# Fitting an antibody to a charged helical surface

The site on this helix-turn-helix protein from Bacillaceae posed a problem of mixed charge. One helical stretch was crowded with glutamates, while another placed lysines beside a glutamate. An antibody Fv covering both had to compensate for the water it stripped from these groups.

Target: MEEKLVFKKSFGKCLRQKRTESKLTLQQLGLKADLDDNYIGKIERGQKIPSVYIFTKLSESLDLNLQYFLHEVKEEMESELSSKKWQRLH

Starting Fv: VH: QVQLVQSGAEVKKPGSSVKVSCKASGGTFRYLYLSWVRQAPGQGLEYLGEVFPSNGSTNYNKKFKGRVTITADKSTSTAYMELSSLRSEDTAVYYCARILFYGGPAAKKGDYWGQGTMVTVSS VL: DVVMTQSPLSLPVTLGQPASISCRSSQSVQYSKGDTFLNWFQQRPGQSPRRLIYKASNRVSGVPDRFSGSGSGTDFTLKISRVEAEDVGVYYCMQGLQTPPTFGQGTKLEIK

Structures and binding effects alike came from a computational model, and none was measured. Binder residues are labelled heavy or light, and numbering runs sequentially along each chain.

## Heavy Gly27 to Gln, Thr28 to Trp and Tyr102 to Leu

Heavy Gly27 grazed target Ser82, and heavy Thr28 hydrogen-bonded to the target's Leu81 backbone. Heavy Tyr102 lay against target Tyr68, His71, Glu72 and Glu75. There was reason to expect weaker binding from these changes than from the starting design. No reliable pose emerged, so the cause remained unclear.

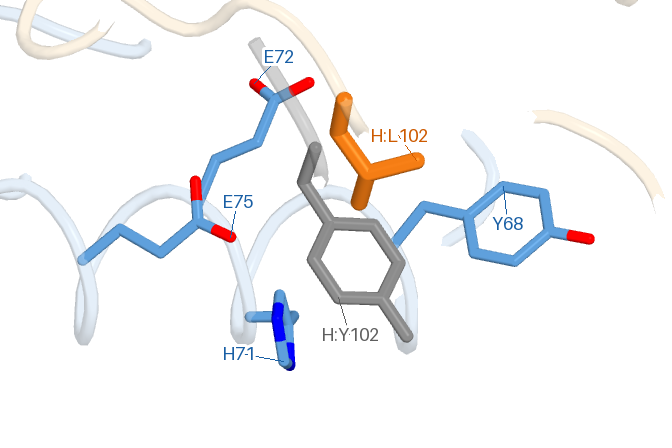
Heavy Tyr102 to Leu (old side chain gray, new orange) beside target Tyr68, His71, Glu72 and Glu75 (blue). Only one of the repeated predictions is pictured each time, with dashes for its possible hydrogen bonds; the text counts only contacts that most of the models share.

## Light Gly34 to Val

Light Gly34 only brushed target Lys18 and Glu21. The valine variant showed a predicted gain in affinity and became the running best. Valine nestled against target Lys18, Glu21 and Ser22, and its backbone hydrogen-bonded to that lysine. It probably filled empty space, since even charged residues offer nonpolar stems for packing.

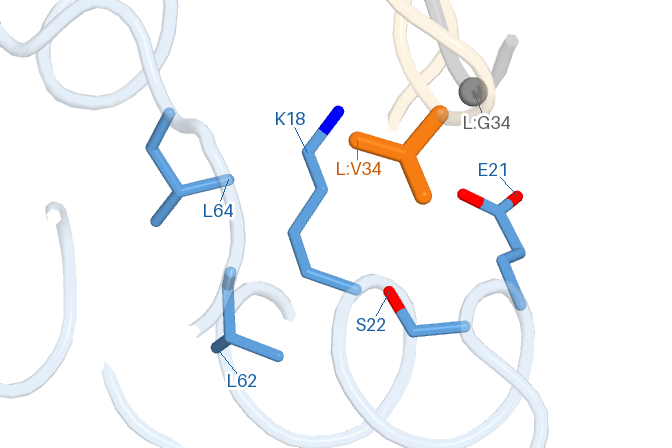
Light Gly34 to Val beside target Lys18, Glu21 and Ser22.

## Heavy Arg98 to Trp

Heavy Arg98 formed a salt bridge with target Glu78. In the tryptophan variant, the modelled interaction was greatly weakened. No dependable structure resulted, but leaving the glutamate without its positive partner was a plausible cause.

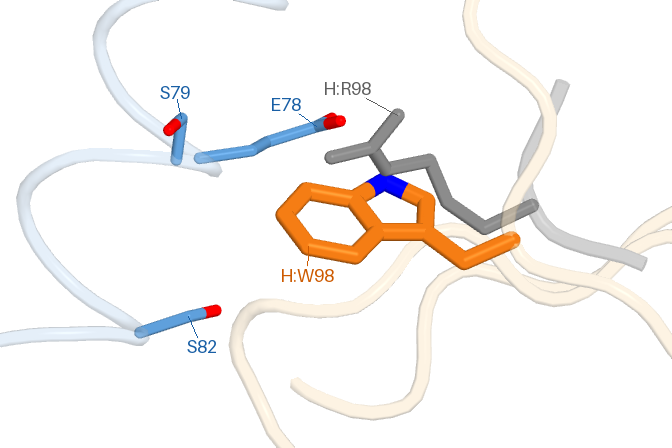
Heavy Arg98 to Trp beside target Glu78, Ser79 and Ser82.

## Heavy Gly103 to His, light Tyr31 to Asn and Asp35 to Lys

The heavy Gly103 backbone bonded to target Gln17, light Tyr31 touched target Asn65 and Tyr68, and light Asp35 paired with target Lys18. With all three changed, the predicted hold was much looser. The pose was uncertain, though a lysine facing a lysine may have contributed repulsion.

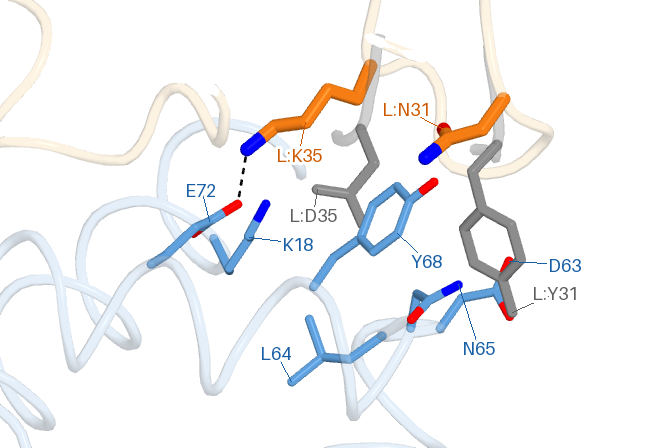
Light Asp35 to Lys and Tyr31 to Asn beside target Lys18, Asn65 and Tyr68.

## Heavy Gly103 to Lys, light Val34 to Asn and Lys55 to Tyr

Heavy Gly103 bonded to target Gln17, light Val34 covered the patch around target Glu21, and light Lys55 salt-bridged that glutamate. With these changes, computed association was strongly disfavored relative to the running best. Lost packing and charge pairing were possible causes, with no trustworthy pose to check.

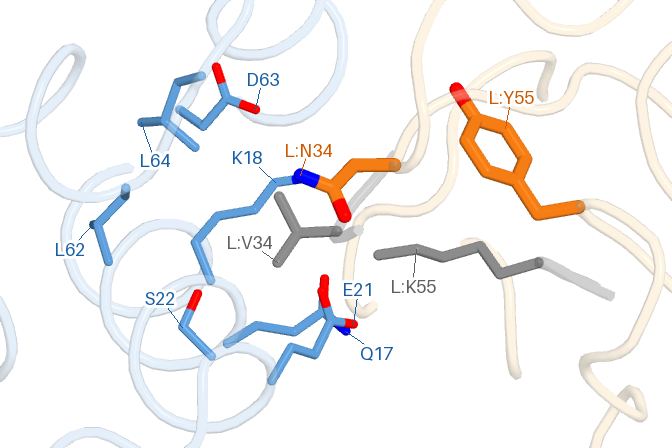
Light Val34 to Asn and Lys55 to Tyr beside target Lys18, Glu21 and Ser22.

## Heavy Leu32 to Phe

Heavy Leu32 rested on target Glu78. Per the model, binding moved downward with phenylalanine. The ring kept that contact and neighbors gained others, but the heavy Arg98 salt bridge and two backbone bonds to target Glu75 vanished. The extra bulk probably disturbed the adjacent loop.

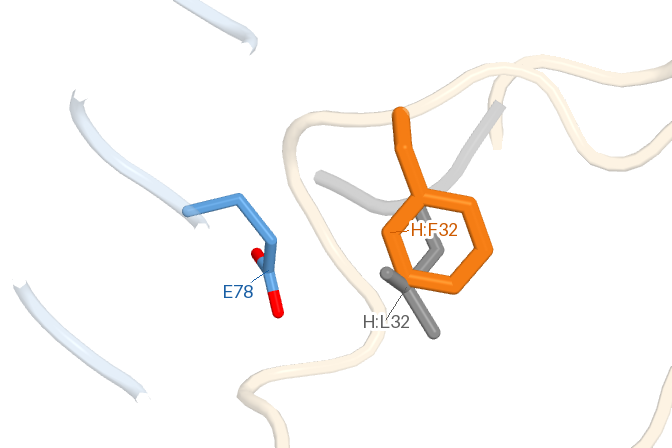
Heavy Leu32 to Phe beside target Glu78, with the old binder laid onto the new pose.

## Heavy Tyr31 to Lys, Ile99 to Lys and Gly104 to His

Heavy Tyr31 hydrogen-bonded to target Glu3 and touched target Glu78 and Leu81. Heavy Ile99 had no lasting contact, and heavy Gly104 skimmed target Gln17 and Glu72. These changes were expected to make binding much weaker. Without a credible pose, contacts could not explain why.

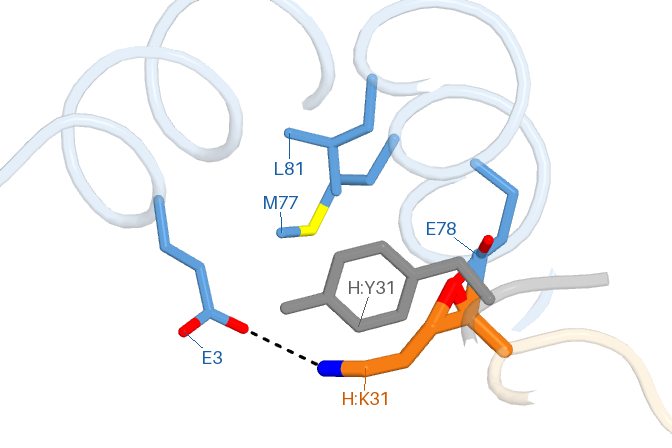
Heavy Tyr31 to Lys beside target Glu3, Glu78 and Leu81.

## Heavy Tyr31 to Arg

The same tyrosine, spanning target Glu3, Glu78 and Leu81, was changed alone. The arginine variant registered a predicted loss in affinity. It formed a salt bridge with target Glu3 but no longer covered target Leu81, suggesting that aromatic packing outweighed an added charge pair here.

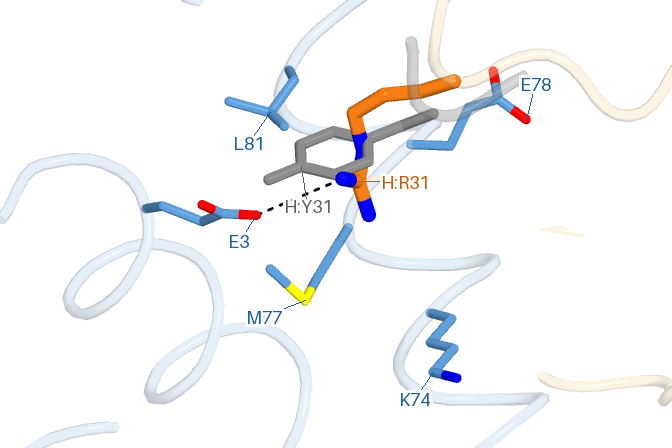
Heavy Tyr31 to Arg beside target Glu3, Glu78 and Leu81.

## Light Gly96 to Ser

Light Gly96 made no consistent target contact. In the serine variant, the computed interaction was strengthened, and the change was carried forward. Serine made no consistent contact either, so direct interactions did not explain the gain. Replacing a flexible glycine may have steadied the loop.

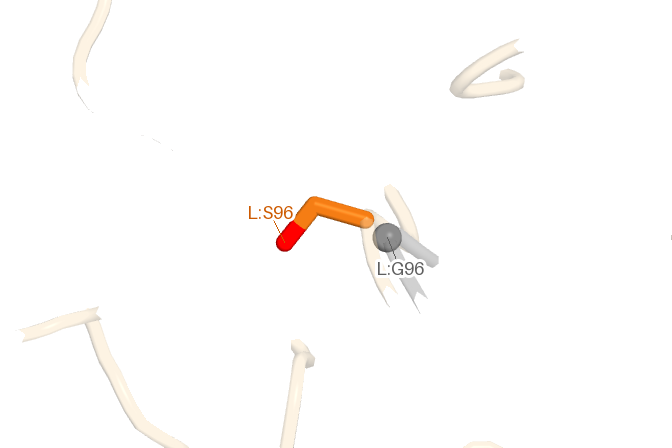
Light Gly96 to Ser, with no target residue near enough to draw.

## Heavy Arg98 to Trp, Ile99 to Arg and Lys109 to Arg

Heavy Arg98 paired with target Glu78, while heavy Ile99 and Lys109 lacked stable target contacts. With all three changed, the predicted hold was tighter, giving a new running best.

Heavy Trp98 lay on target Glu78, heavy Arg99 met target Glu75, and heavy Arg109 salt-bridged target Glu76 and hydrogen-bonded to target Ser79. Heavy Thr28 also gained hydrogen bonds, although two backbone bonds to target Glu75 disappeared. Because tryptophan alone had fared badly, the new arginines probably compensated by supplying positive charge elsewhere along the acidic helix.

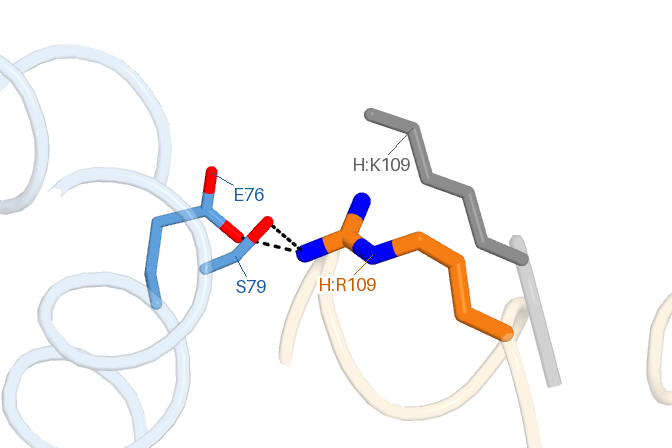
Heavy Lys109 to Arg beside target Glu76 and Ser79.

## Heavy Thr28 to Phe

Heavy Thr28 hydrogen-bonded to target Glu78 and Ser82 and touched target Leu81. With phenylalanine, predicted association was heavily disfavored relative to the running best. The backbone bond to the glutamate survived, but the bond to the serine did not, suggesting that a small hydroxyl-bearing residue suited this spot.

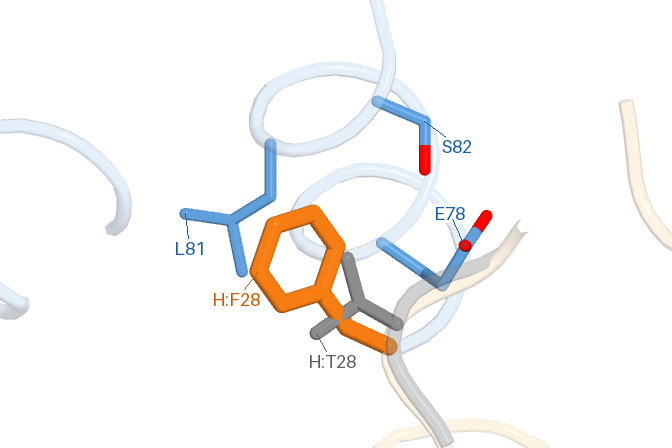
Heavy Thr28 to Phe beside target Glu78, Leu81 and Ser82.

## Heavy Arg109 to Leu, light Asp35 to Tyr and Lys55 to His

The old residues formed salt bridges with target Glu76, Lys18 and Glu21, respectively. Modelled binding moved sharply downward after these changes. No firm pose emerged, but removing three charge pairs together was the likely cost.

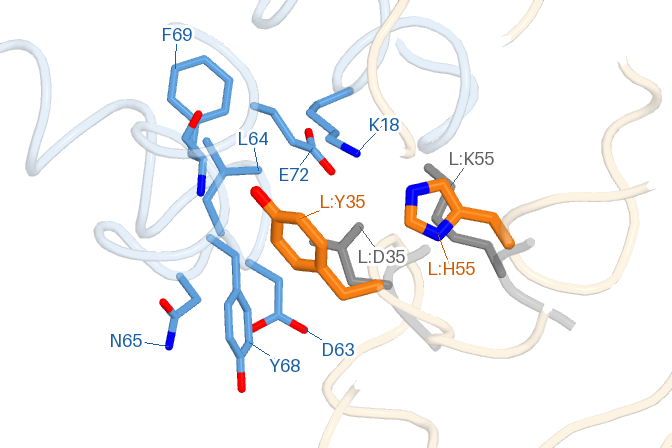
Light Asp35 to Tyr and Lys55 to His beside target Lys18, Tyr68 and Glu72.

## Light Ser96 to Ala

Light Ser96 by now grazed target Tyr68. Alanine was expected to make binding neither stronger nor weaker, so serine stayed. The alanine backbone bonded to that tyrosine without evident benefit. A small side chain apparently sufficed, with or without a hydroxyl.

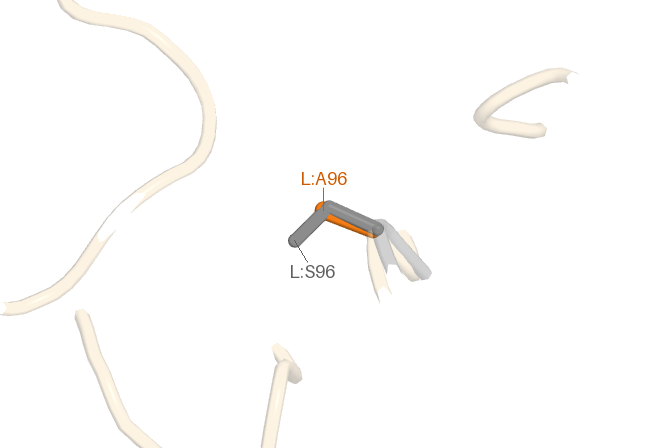
Light Ser96 to Ala, with no target residue near enough to draw.

## Heavy Tyr102 to Asn and Pro105 to Leu, light Phe37 to His

Heavy Tyr102 covered target Tyr68, His71 and Glu75, heavy Pro105 met target Lys13, Cys14 and Gln17, and light Phe37 touched target Tyr68. This variant showed a computed loss in affinity. Asparagine retained only target Glu75, leucine exchanged target Cys14 for Glu76, and histidine kept the tyrosine contact. Reduced aromatic packing may have contributed.

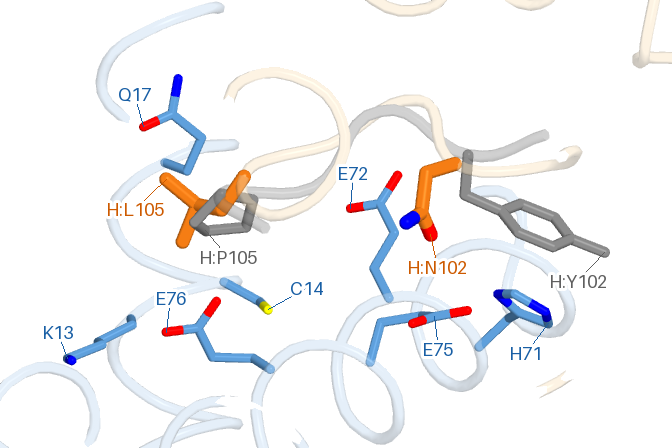
Heavy Pro105 to Leu and Tyr102 to Asn beside target Lys13, Gln17, His71 and Glu75.

## Heavy Leu32 to Met and Tyr33 to Phe, light Asp35 to Glu

The old residues contacted target Glu78, His71 and Lys18, respectively. In this variant, the predicted interaction was weakened. Glutamate kept the salt bridge and phenylalanine broadened its contacts, but methionine scarcely reached target Glu78, and heavy Arg99 and Ala106 left target Glu75. Those losses perhaps outweighed the gains.

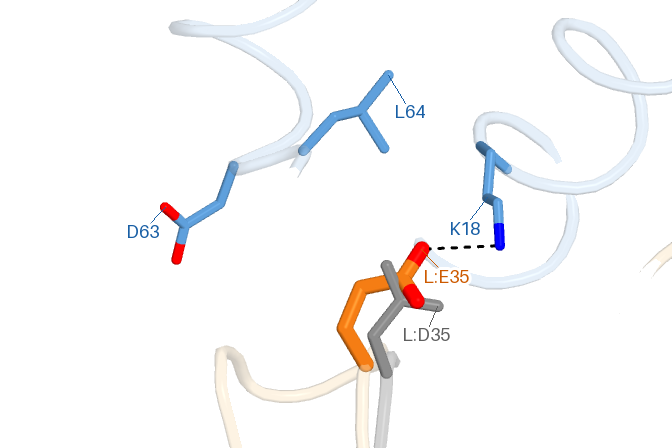
Light Asp35 to Glu beside target Lys18, Asp63 and Leu64.

## Heavy Gly103 to Tyr

The heavy Gly103 backbone bonded to target Gln17 and Glu72. With tyrosine, the modelled hold was far looser. The pose was unresolved, as with histidine and lysine here, suggesting that the loop needed glycine's small size or flexibility.

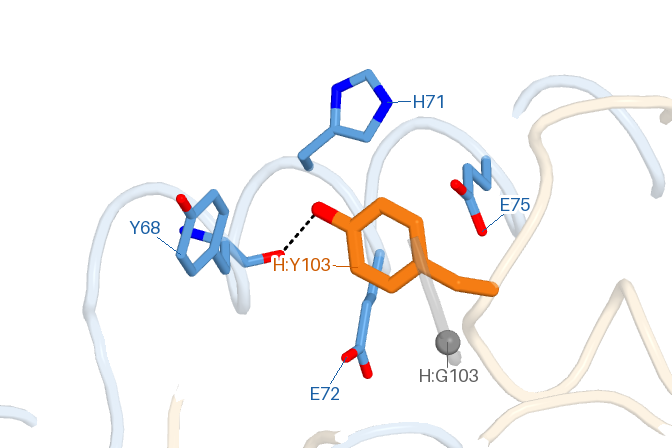
Heavy Gly103 to Tyr beside target Tyr68, His71, Glu72 and Glu75.

## Heavy Arg99 to Ile, Tyr102 to Phe and Arg109 to Lys

The arginines engaged target Glu75, Glu76 and Ser79, while the tyrosine covered target Tyr68, His71 and Glu75. With these changes, predicted association was strongly disfavored relative to the running best. Phenylalanine kept the ring contacts, but isoleucine and lysine made no steady ones, the pose shifted, and heavy Thr28 lost its hydrogen bonds. This supported the inference that heavy Trp98 depended on the accompanying arginines.

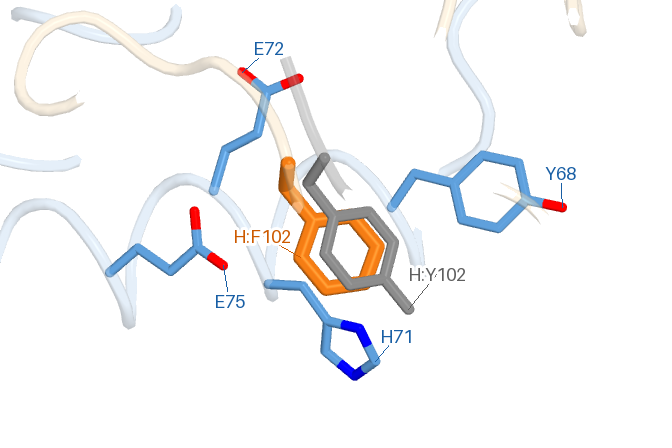
Heavy Tyr102 to Phe beside target Tyr68, His71, Glu72 and Glu75.

## The resulting design and the target's preferences

The overall best carried light Gly34 to Val and Gly96 to Ser, plus heavy Arg98 to Trp, Ile99 to Arg and Lys109 to Arg. Its predicted binding far exceeded that of the starting design.

Final Fv: VH: QVQLVQSGAEVKKPGSSVKVSCKASGGTFRYLYLSWVRQAPGQGLEYLGEVFPSNGSTNYNKKFKGRVTITADKSTSTAYMELSSLRSEDTAVYYCAWRLFYGGPAAKRGDYWGQGTMVTVSS VL: DVVMTQSPLSLPVTLGQPASISCRSSQSVQYSKVDTFLNWFQQRPGQSPRRLIYKASNRVSGVPDRFSGSGSGTDFTLKISRVEAEDVGVYYCMQSLQTPPTFGQGTKLEIK

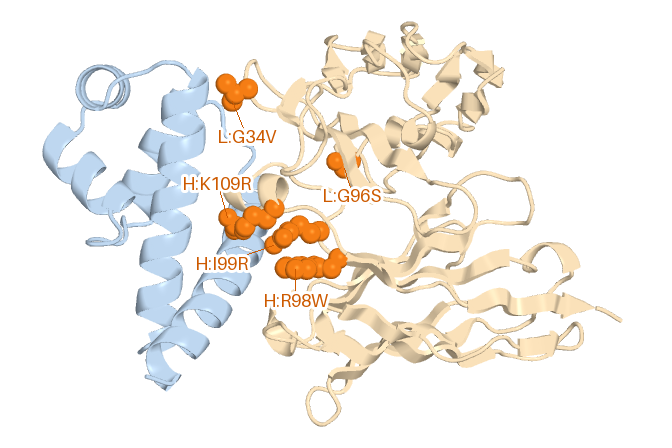
The final complex, with the target pale blue, the binder pale orange and changed side chains as orange spheres.

Along the acidic helix, the predictions favored heavy Trp98, Arg99 and Arg109 as a set, supported by hydrogen-bonding heavy Thr28, aliphatic heavy Leu32 and aromatic rings at heavy positions 31 and 102. Around target Lys18 and Glu21, they favored nonpolar light Val34 with the complementary charges of light Asp35 and Lys55, although those charges and heavy Tyr102 were only changed in combinations. Light position 96 suited serine or alanine.

The predictions argued against bulky residues at heavy positions 28 and 103, trading the heavy Tyr31 ring for a charge, and removing a salt bridge without supplying another.